The starting design is an antibody Fv that sits across strands and loops of a cupin type-2 domain-containing protein from a Bacillota bacterium. All structures and binding effects described here are inferred by computation, not observed in experiments.

Target sequence: MSVKHINEMKEVVYNSNGAQAVHKKSMIGPWNGWEDYVMRFFEIEPGGYTPKHQHPWPQYMFVMEGDGLIDWGEQEEKLQFGHSIVVPDNALHQIKNVGDRPLRFICVVPPRGDL

Starting design: VH: QVQLQQSGADLVRPGASVKLSCTASGFTFTEYAMHWVKQRPEQGLEWIGRILPGNGNTKYAPKFQDKATLTADTSSNTAYLQLSSLTSEDTAVYYCGRSSSEGSWGQGTTLTVSS VL: DIVMTQSQKLMSTSVGDRVSITCKASQIVSMVVAWYQQKPGQSPKPLIYLANDRHTGVPDRFTGSGSGTDFTLTINNVQSDDLADYFCLQTRQAPLTFGAGTKLELK

Predicted structure:
């Protein structure tokens, strides 16, 4: 049993290989008792984006703050507070921050997806 | 309450430099991009650039890259627009602002460049 | 640079009418378009962001629509207080660019 503040967690910053200004903290996972999943907190700075990619695992997301887009390749959809997103296996996707404030969301993947 | 309070009107001579200020309240200054816009009756609204006060990162429109310098002082929650080598073309109203869902613009600063 | 074109420079209308102001982007900007209102002697006031979301305090009679390259601001039940210039803005990519504006006047 534990309560930890997000400020205690290790940050990984992605600024290359198709990503710009993406900050990740892996909060809950196998190391603290959740064997099958990893819960990650993402913060994308204004103008930042994740790679446009696909992978053989799903992502489950909840948007906490900001104004973003998810790009599915053929269409884009808004991401704002309260949106939940399912990214199926092998679905092409990219997340972009198109606002003036940080885009913040929770993202849950199997452990093999926490790269 | 989000507020952006800009410095007062200024009259300057050609060739000089000027520094316009924009003091923010009612939001976390370091988390939001701050934009600057120039308005002239015949040329309309022109985006100068924006700064991320939290890390100092800037982006400029190519037209203003050698004219404008954006800075921020996080201790006073104040963004600055410095304009150099002033000419009559710099006579305009200058606005600071945020463009997101909670967007707000300052009241504007009138700059007059006259010999 | 993405050019935002407002082909209607001046529109005349009457109180109670429905008015549509158009804006066309020179390339795809998805939904990343905002609309602003500016009255004489005042700073621009935000109306719409992300194509169709109203800013806080904006009356329901202002609606935005469009995606891709073609965008519309619709004012239902025009009021005398709606006399202003209206600007679109794309924020999809730098440099951010405004339309030239559409002036709405009452007959």
């Amino acid at each position: 049993m534990s309560v930890k503040h997000i400020n205690e967690m290790k940050e990984v910053v992605y600024n290359s290989n198709g990503a710009q200004a993406v900050h990740k903290k892996s909060m809950i996972g196998p190391w603290n008792g959740w064997e099958d999943y990893v819960m990650r907190f993402f913060e994308i700075e204004p103008g930042g984006y994740t790679p446009k990619h696909q992978h053989p695992w799903p992502q489950y997301m909840f948007v906490m703050e900001g104004d973003g887009l998810i790009d599915w390749g053929e269409q884009e959809e808004k991401l704002q507070f309260g949106h939940s997103i399912v990214v199926p296996d092998n679905a092409l996707h990219q997340i972009k921050n198109v606002g003036d404030r940080p885009l913040r969301f929770i993202c849950v993947v199997p452990p093999r997806g926490d790269l | 309450q989000v507020q952006l309070q800009q410095s007062g009107a200024d009259l300057v001579r050609p060739g000089a430099s000027v520094k316009l200020s924009c003091t923010a309240s009612g939001f976390t200054f370091t988390e939001y991009a701050m934009h600057w816009v120039k308005q002239r009756p015949e040329q309309g609204l022109e985006w100068i650039g924006r700064i991320l006060p939290g890390n100092g990162n800037t982006k400029y429109a190519p037209k203003f890259q050698d004219k404008a310098t954006l800075t921020a002082d996080t201790s006073s929650n104040t963004a600055y627009l410095q304009l150099s080598s002033l000419t009559s073309e710099d006579t305009a109203v200058y606005y600071c602002g945020r463009s997101s869902s909670e967007g707000s613009w300052g009241q504007g600063t009138t700059l007059t460049v006259s010999s | 640079d993405i050019v935002m074109t407002q082909s209607q420079k001046l529109m005349s209308t009457s109180v109670g009418d429905r008015v549509s102001i158009t804006c066309k982007a020179s390339q795809i900007v998805s939904m990343v378009v905002a609309w602003y209102q500016q009255k004489p002697g005042q700073s621009p006031k935000p109306l719409i962001y992300l194509a169709n979301d109203r800013h806080t305090g904006v009356p329901d009679r202002f609606t935005g629509s469009g995606s891709g390259t073609d965008f519309t601001l619709t004012i239902n039940n025009v009021q005398s207080d709606d006399l202003a210039d209206y600007f679109c803005l794309q924020t999809r990519q730098a440099p951010l660019t405004f339309g030239a504006g559409t002036k709405l006047e009452l007959k």

Residues are numbered sequentially along each chain, not by an antibody scheme. The heavy chain gathers around target loop residues D100 and R101, with its CDR-H2 loop reaching target E45 and P46. The light chain covers target L69 and V98 and makes salt bridges with target E76 and K78. Each variant is built from, and compared with, the current lead, meaning the best design so far.

## Variant 1

Q: Heavy-chain S100 rests against target D100 and hydrogen-bonds to it through the backbone, while light-chain M31 lies against target E77 and K78. Would heavy-chain S to H at position 100, with light-chain M to E at position 31, leave binding unaffected?

A: No, predicted binding drops sharply. No reliable pose emerges, so contacts cannot explain why, though glutamate may be unwelcome beside the acidic target E77.

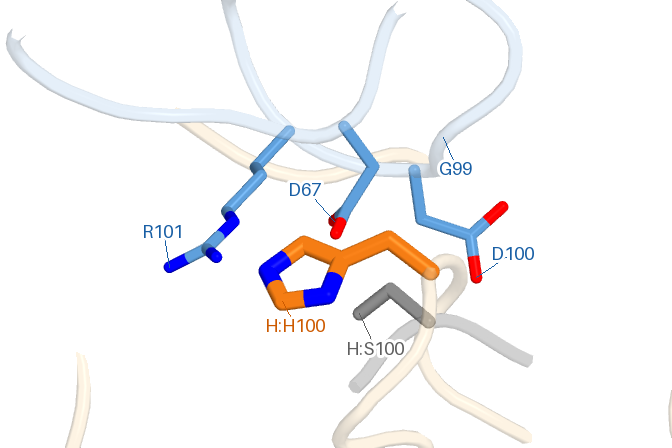
Heavy-chain S to H at position 100, overlaid on the earlier pose near target D67, G99, D100 and R101, with the old side chain gray, the new one orange and target residues blue. Throughout, dashed lines are the polar contacts of just the one model drawn; a bond that most other predictions lack is treated as absent in the text.

## Variant 2

Q: Heavy-chain L52 touches target P46, and heavy-chain E102 forms a salt bridge with target R101. What is the net effect of heavy-chain L to F at position 52 and E to D at position 102?

A: A net loss in predicted binding. F52 contacts target E45 and P46, but D102 holds no lasting contact. Aspartate is probably too short for the bridge, although the bulkier ring could also be responsible.

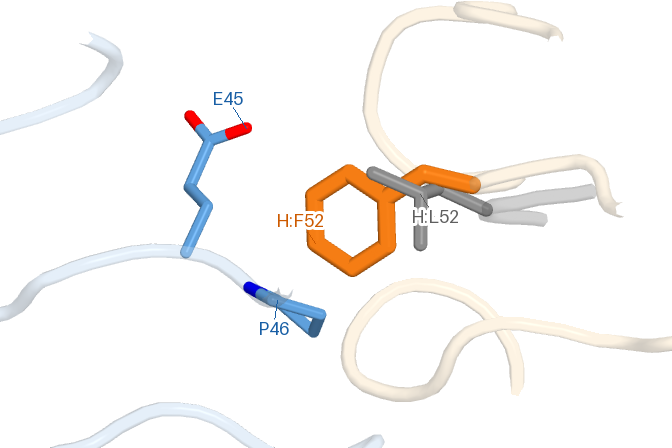
Heavy-chain L to F at position 52, beside target E45 and P46.

## Variant 3

Q: Heavy-chain R50 grazes target P46, and light-chain M31 leans on target E77 and K78. Should I expect a boost from heavy-chain R to W at position 50 with light-chain M to R at position 31?

A: No, expect a steep decline. The antibody cannot be placed with confidence. Tryptophan's bulk, or arginine's charge near target K78, could be the cause, but neither is tested alone.

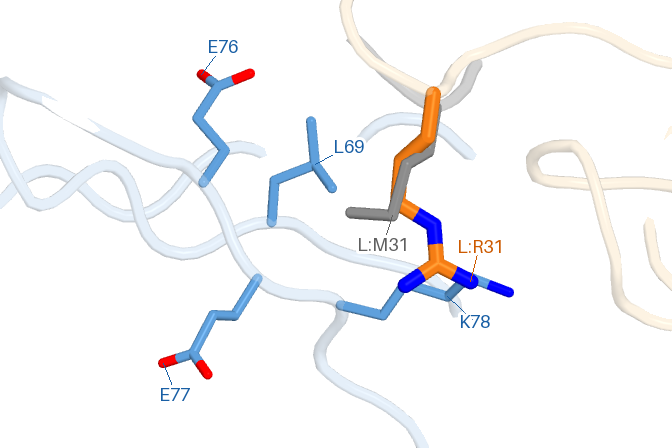
Light-chain M to R at position 31, overlaid on the earlier pose near target L69, E76, E77 and K78.

## Variant 4

Q: Light-chain T91 brushes target V98. Light-chain R92 pairs with target E76 but sits near the similarly positive target K96. Would light-chain T to S at position 91 and R to Y at position 92 strengthen the grip?

A: Yes, modelled binding strengthens, and this becomes the current lead. S91 still only brushes V98, whereas Y92 lies against target L69 and E76 and hydrogen-bonds to E76 and K96. Tyrosine plausibly suits this mixed patch because its uncharged hydroxyl can both donate and accept a hydrogen bond, though its share is not isolated. The gain comes despite heavy-chain H35 and S99 each losing a hydrogen bond to target D100.

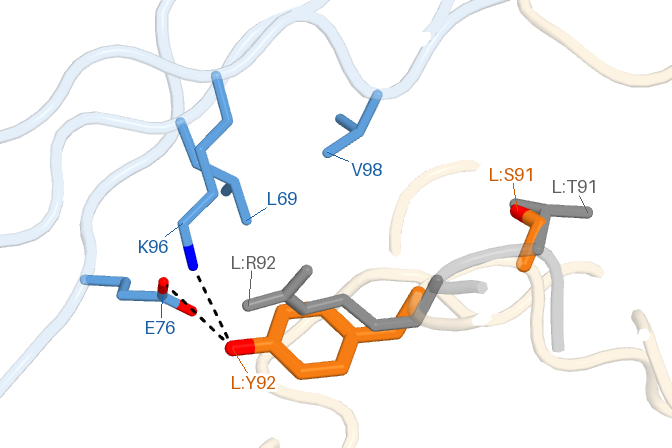
Light-chain R to Y at position 92 and T to S at position 91, with target L69, E76, K96 and V98.

## Variant 5

Q: Light-chain Y49, in the framework, skims target D67 and Q80, while light-chain Y92 engages target L69, E76 and K96. Is binding better after light-chain Y to I at position 49 and Y to L at position 92, or not?

A: It is predicted to be far worse. The pose shifts, I49 has no stable contact, and L92 merely grazes target V98. Leucine cannot supply tyrosine's hydrogen bonds, which likely matters, though the framework replacement may contribute.

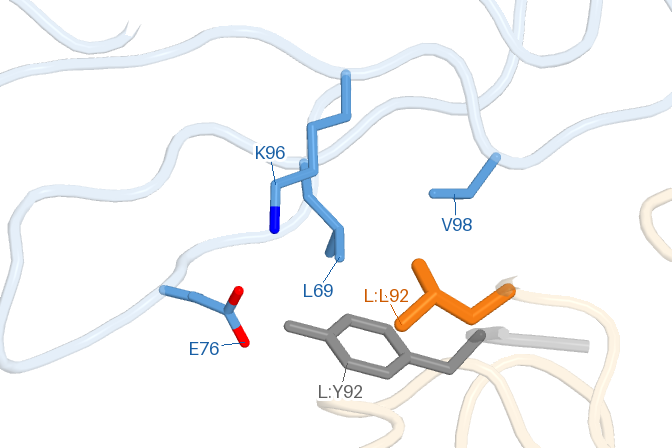
Light-chain Y to L at position 92, with target L69, E76, K96 and V98.

## Variant 6

Q: In the current lead, heavy-chain R98 forms a salt bridge with target D100, and light-chain S91 lightly touches target V98. Is it true that heavy-chain R to K at position 98 and light-chain S to A at position 91 would leave binding unaffected?

A: No, computed binding falls a long way. Both replacements look conservative, and without a dependable pose the loss remains unexplained. Lysine keeps the charge but may not reproduce arginine's hydrogen-bonding geometry.

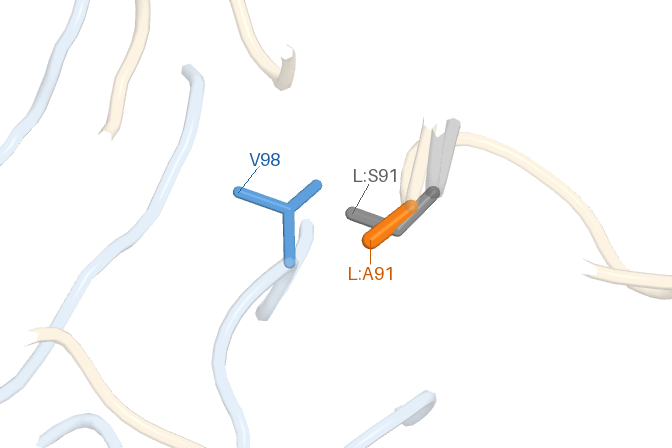
Light-chain S to A at position 91, overlaid on the earlier pose near target V98.

## Variant 7

Q: Heavy-chain G54 has no persistent contact with the target. What is the net effect of G to K at position 54?

A: A net gain in predicted binding, and the replacement joins the current lead. K54 forms a salt bridge with target E43. The long, positive side chain apparently reaches an acidic neighbor that glycine cannot.

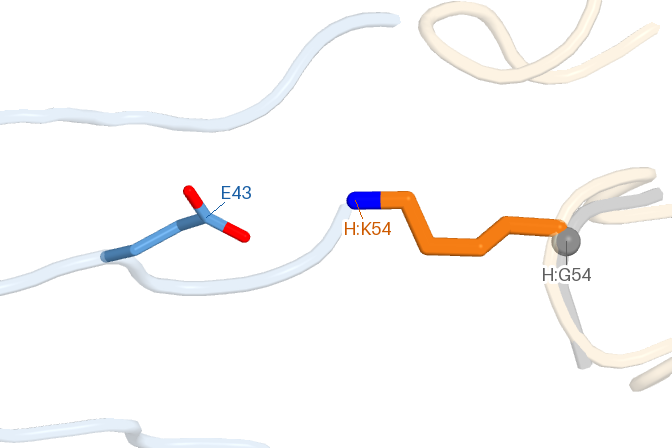
Heavy-chain G to K at position 54, with target E43.

## Variant 8

Q: Heavy-chain E102 now only grazes target R101, and light-chain M31 still rests on target E77 and K78. Should I expect heavy-chain E to D at position 102 and light-chain M to E at position 31 to boost binding?

A: No, expect a decline. D102 loses touch with the target, and light-chain E31 contacts only K78. Light-chain V32 gains packing against target L69, but light-chain S30 loses its hydrogen bond to target E76. Added negative charge may unsettle this acidic stretch.

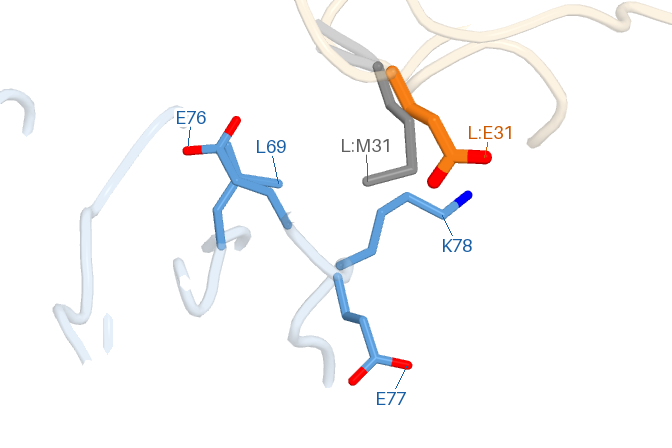
Light-chain M to E at position 31, with target L69, E76, E77 and K78.

## Variant 9

Q: Heavy-chain S100 makes a backbone hydrogen bond to target D100. Would S to H at position 100, on its own, strengthen the grip?

A: No, modelled binding stays roughly where it was, and the current lead stands. H100 keeps that bond, contacts target G99 and hydrogen-bonds to the backbone of target V98, without evident benefit. This points to the light-chain glutamate as the likelier problem in variant 1.

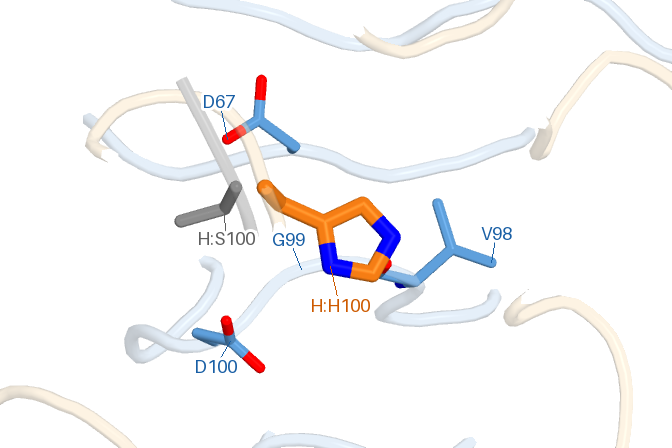
Heavy-chain S to H at position 100, with target D67, V98, G99 and D100.

## Variant 10

Q: Heavy-chain S100 bonds to target D100 through its backbone, and heavy-chain E102 skims target R101. Is binding better after heavy-chain S to H at position 100 and E to D at position 102?

A: Not better; the prediction is about unchanged, and neither is kept. H100 repeats its contacts from variant 9, and D102 skims R101. Shortening an already marginal contact seems to cost little, which casts suspicion on the light-chain replacement in variant 8.

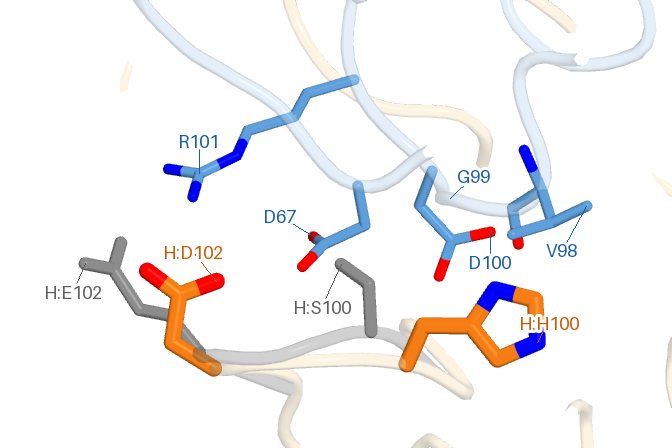
Heavy-chain S to H at position 100 and E to D at position 102, with target D67, V98, G99, D100 and R101.

## Variant 11

Q: Heavy-chain Y32 lies against target D100 and R101, and the heavy-chain S100 backbone bonds to D100. Would heavy-chain Y to L at position 32 and S to N at position 100 leave binding unaffected?

A: No, predicted binding drops. N100 keeps the backbone bond and heavy-chain A33 gains contact with target P46, but L32 touches only R101. Either side chain may fit this loop less well; their effects cannot be separated.

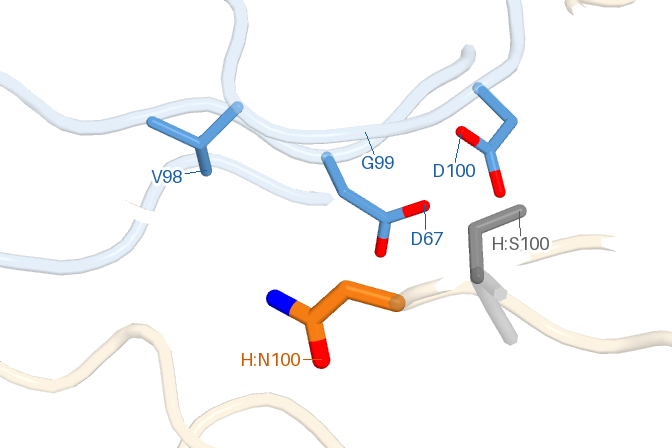
Heavy-chain S to N at position 100, with target D67, V98, G99 and D100.

## Variant 12

Q: Light-chain S30 hydrogen-bonds to target E76, as the heavy-chain S100 backbone does to target D100. What is the net effect of heavy-chain S to P at position 100 and light-chain S to I at position 30?

A: A large net loss in computed binding, with no trustworthy pose. Proline lacks a backbone amide hydrogen and isoleucine lacks a hydroxyl, so both bonds are plausibly lost.

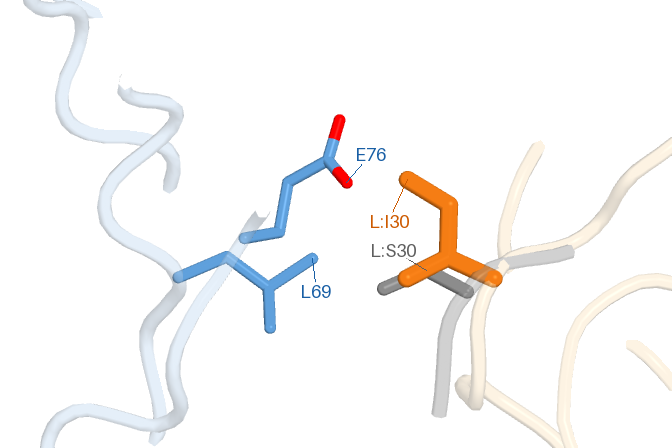
Light-chain S to I at position 30, with target L69 and E76.

## Variant 13

Q: Heavy-chain S99 also makes a backbone hydrogen bond to target D100. Should I expect S to L at position 99 to boost binding?

A: No, expect essentially no change, so the current lead remains. L99 keeps the bond, presumably because a backbone contact asks little of the side chain.

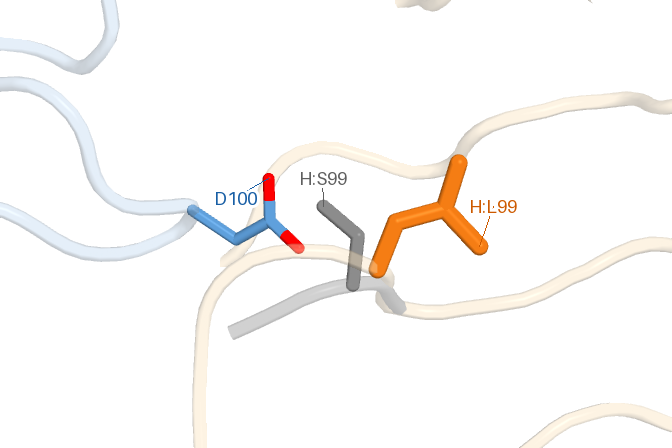
Heavy-chain S to L at position 99, with target D100.

## Variant 14

Q: Heavy-chain S99 and S100 both hold target D100 through their backbones. Would combining S to L at position 99 with S to H at position 100 strengthen the grip?

A: Yes, predicted binding strengthens, and both enter the current lead. The backbone bonds persist, while H100 nestles against target G99 and D100 and adds a hydrogen bond to D100. Heavy-chain Y32 gains one to target R101. Neither replacement helps alone, so leucine may position the loop for histidine to reach the aspartate.

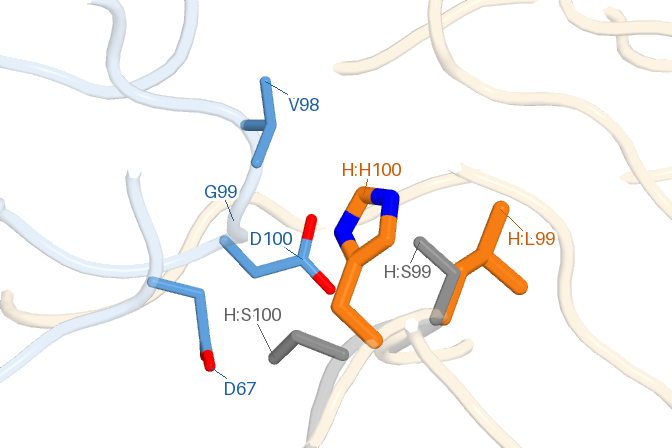
Heavy-chain S to L at position 99 and S to H at position 100, with target D67, V98, G99 and D100.

## Variant 15

Q: Heavy-chain S101 hydrogen-bonds to target D67. Is binding better after S to R at position 101, or not?

A: Not better; modelled binding is much the same, and serine stays. The arginine lies against D67 and forms a salt bridge with it. The cost of immobilizing a long, charged side chain and stripping away its water may cancel the benefit.

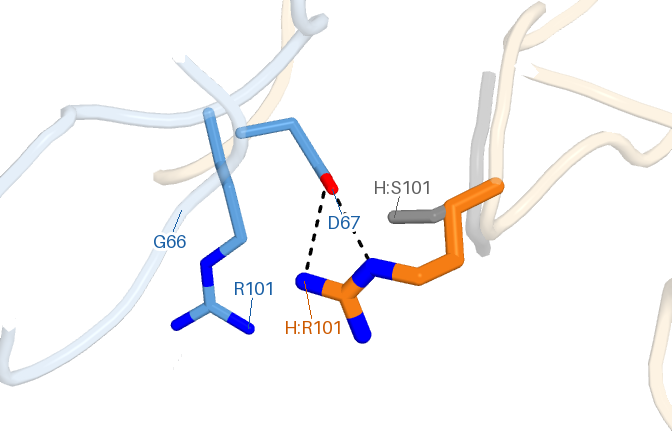
Heavy-chain S to R at position 101, with target G66, D67 and R101.

## Variant 16

Q: Heavy-chain E31 forms salt bridges with target R101 and R104, though it is near the negative target E65. Heavy-chain R98 now just brushes target D100. Would heavy-chain E to Q at position 31 and R to H at position 98 leave binding unaffected?

A: No, binding is expected to drop. Q31 touches target P102 and hydrogen-bonds to R104, and H98 brushes D100. Heavy-chain Y32 loses its hydrogen bond to R101, while heavy-chain K54 no longer sits near R104. The lost salt bridges may outweigh any relief from repulsion, though H98 could share the blame.

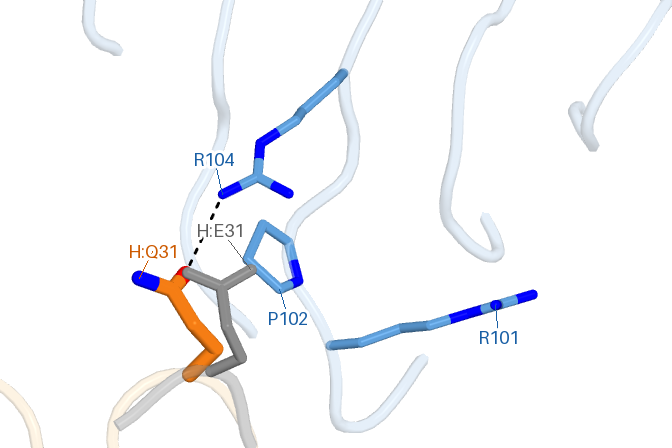
Heavy-chain E to Q at position 31, with target R101, P102 and R104.

## Variant 17

Q: Heavy-chain Y32 covers target D100 and R101 and hydrogen-bonds to R101. What is the net effect of Y to N at position 32?

A: Little net effect is predicted, and tyrosine stays. N32 only grazes both residues, so the contacts do not explain the tolerance. It does suggest that lost ring packing alone cannot account for variant 11.

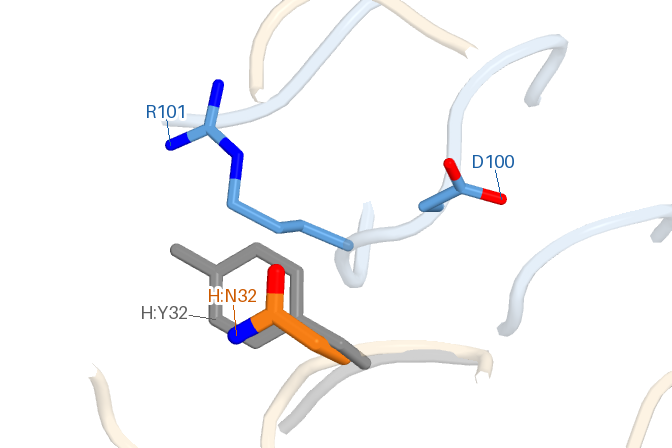
Heavy-chain Y to N at position 32, with target D100 and R101.

## What the predictions favor

The best design overall is variant 14, with far better predicted binding than the start and a confidently modelled interface. It carries light-chain S91 and Y92 and heavy-chain K54, L99 and H100.

Final design: VH: QVQLQQSGADLVRPGASVKLSCTASGFTFTEYAMHWVKQRPEQGLEWIGRILPKNGNTKYAPKFQDKATLTADTSSNTAYLQLSSLTSEDTAVYYCGRLHSEGSWGQGTTLTVSS VL: DIVMTQSQKLMSTSVGDRVSITCKASQIVSMVVAWYQQKPGQSPKPLIYLANDRHTGVPDRFTGSGSGTDFTLTINNVQSDDLADYFCLQSYQAPLTFGAGTKLELK

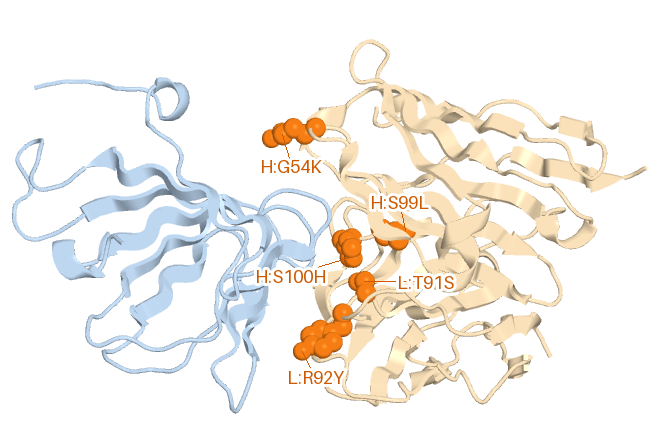
The whole final complex, with the target pale blue, the antibody pale orange and side chains that differ from the start as orange spheres.

The predictions favor surrounding target D100 with hydrogen bonds, from the backbone at heavy-chain positions 33, 99 and 100 and from heavy-chain H35 and H100. Histidine at 100 helps only alongside leucine at 99. They also favor an acid at heavy-chain 31, facing target R101 and R104, and lysine at heavy-chain 54. That lysine's bridge to target E43 is absent from the final model, so its role is uncertain.

On the light chain, they favor tyrosine at 92, introduced with serine at 91, to span target L69, E76 and K96. Serine at 30 and uncharged methionine at 31 suit the target strand from E76 to K78, while light-chain L50, N52 and D53 hold K78.

The predictions argue against either charge at light-chain 31, proline at heavy-chain 100, bulky aromatics at heavy-chain 50 or 52, replacing heavy-chain R98, and aliphatic replacements at light-chain 30, 49 or 92. Each of these warnings comes from paired replacements, so the blame on any single one is provisional.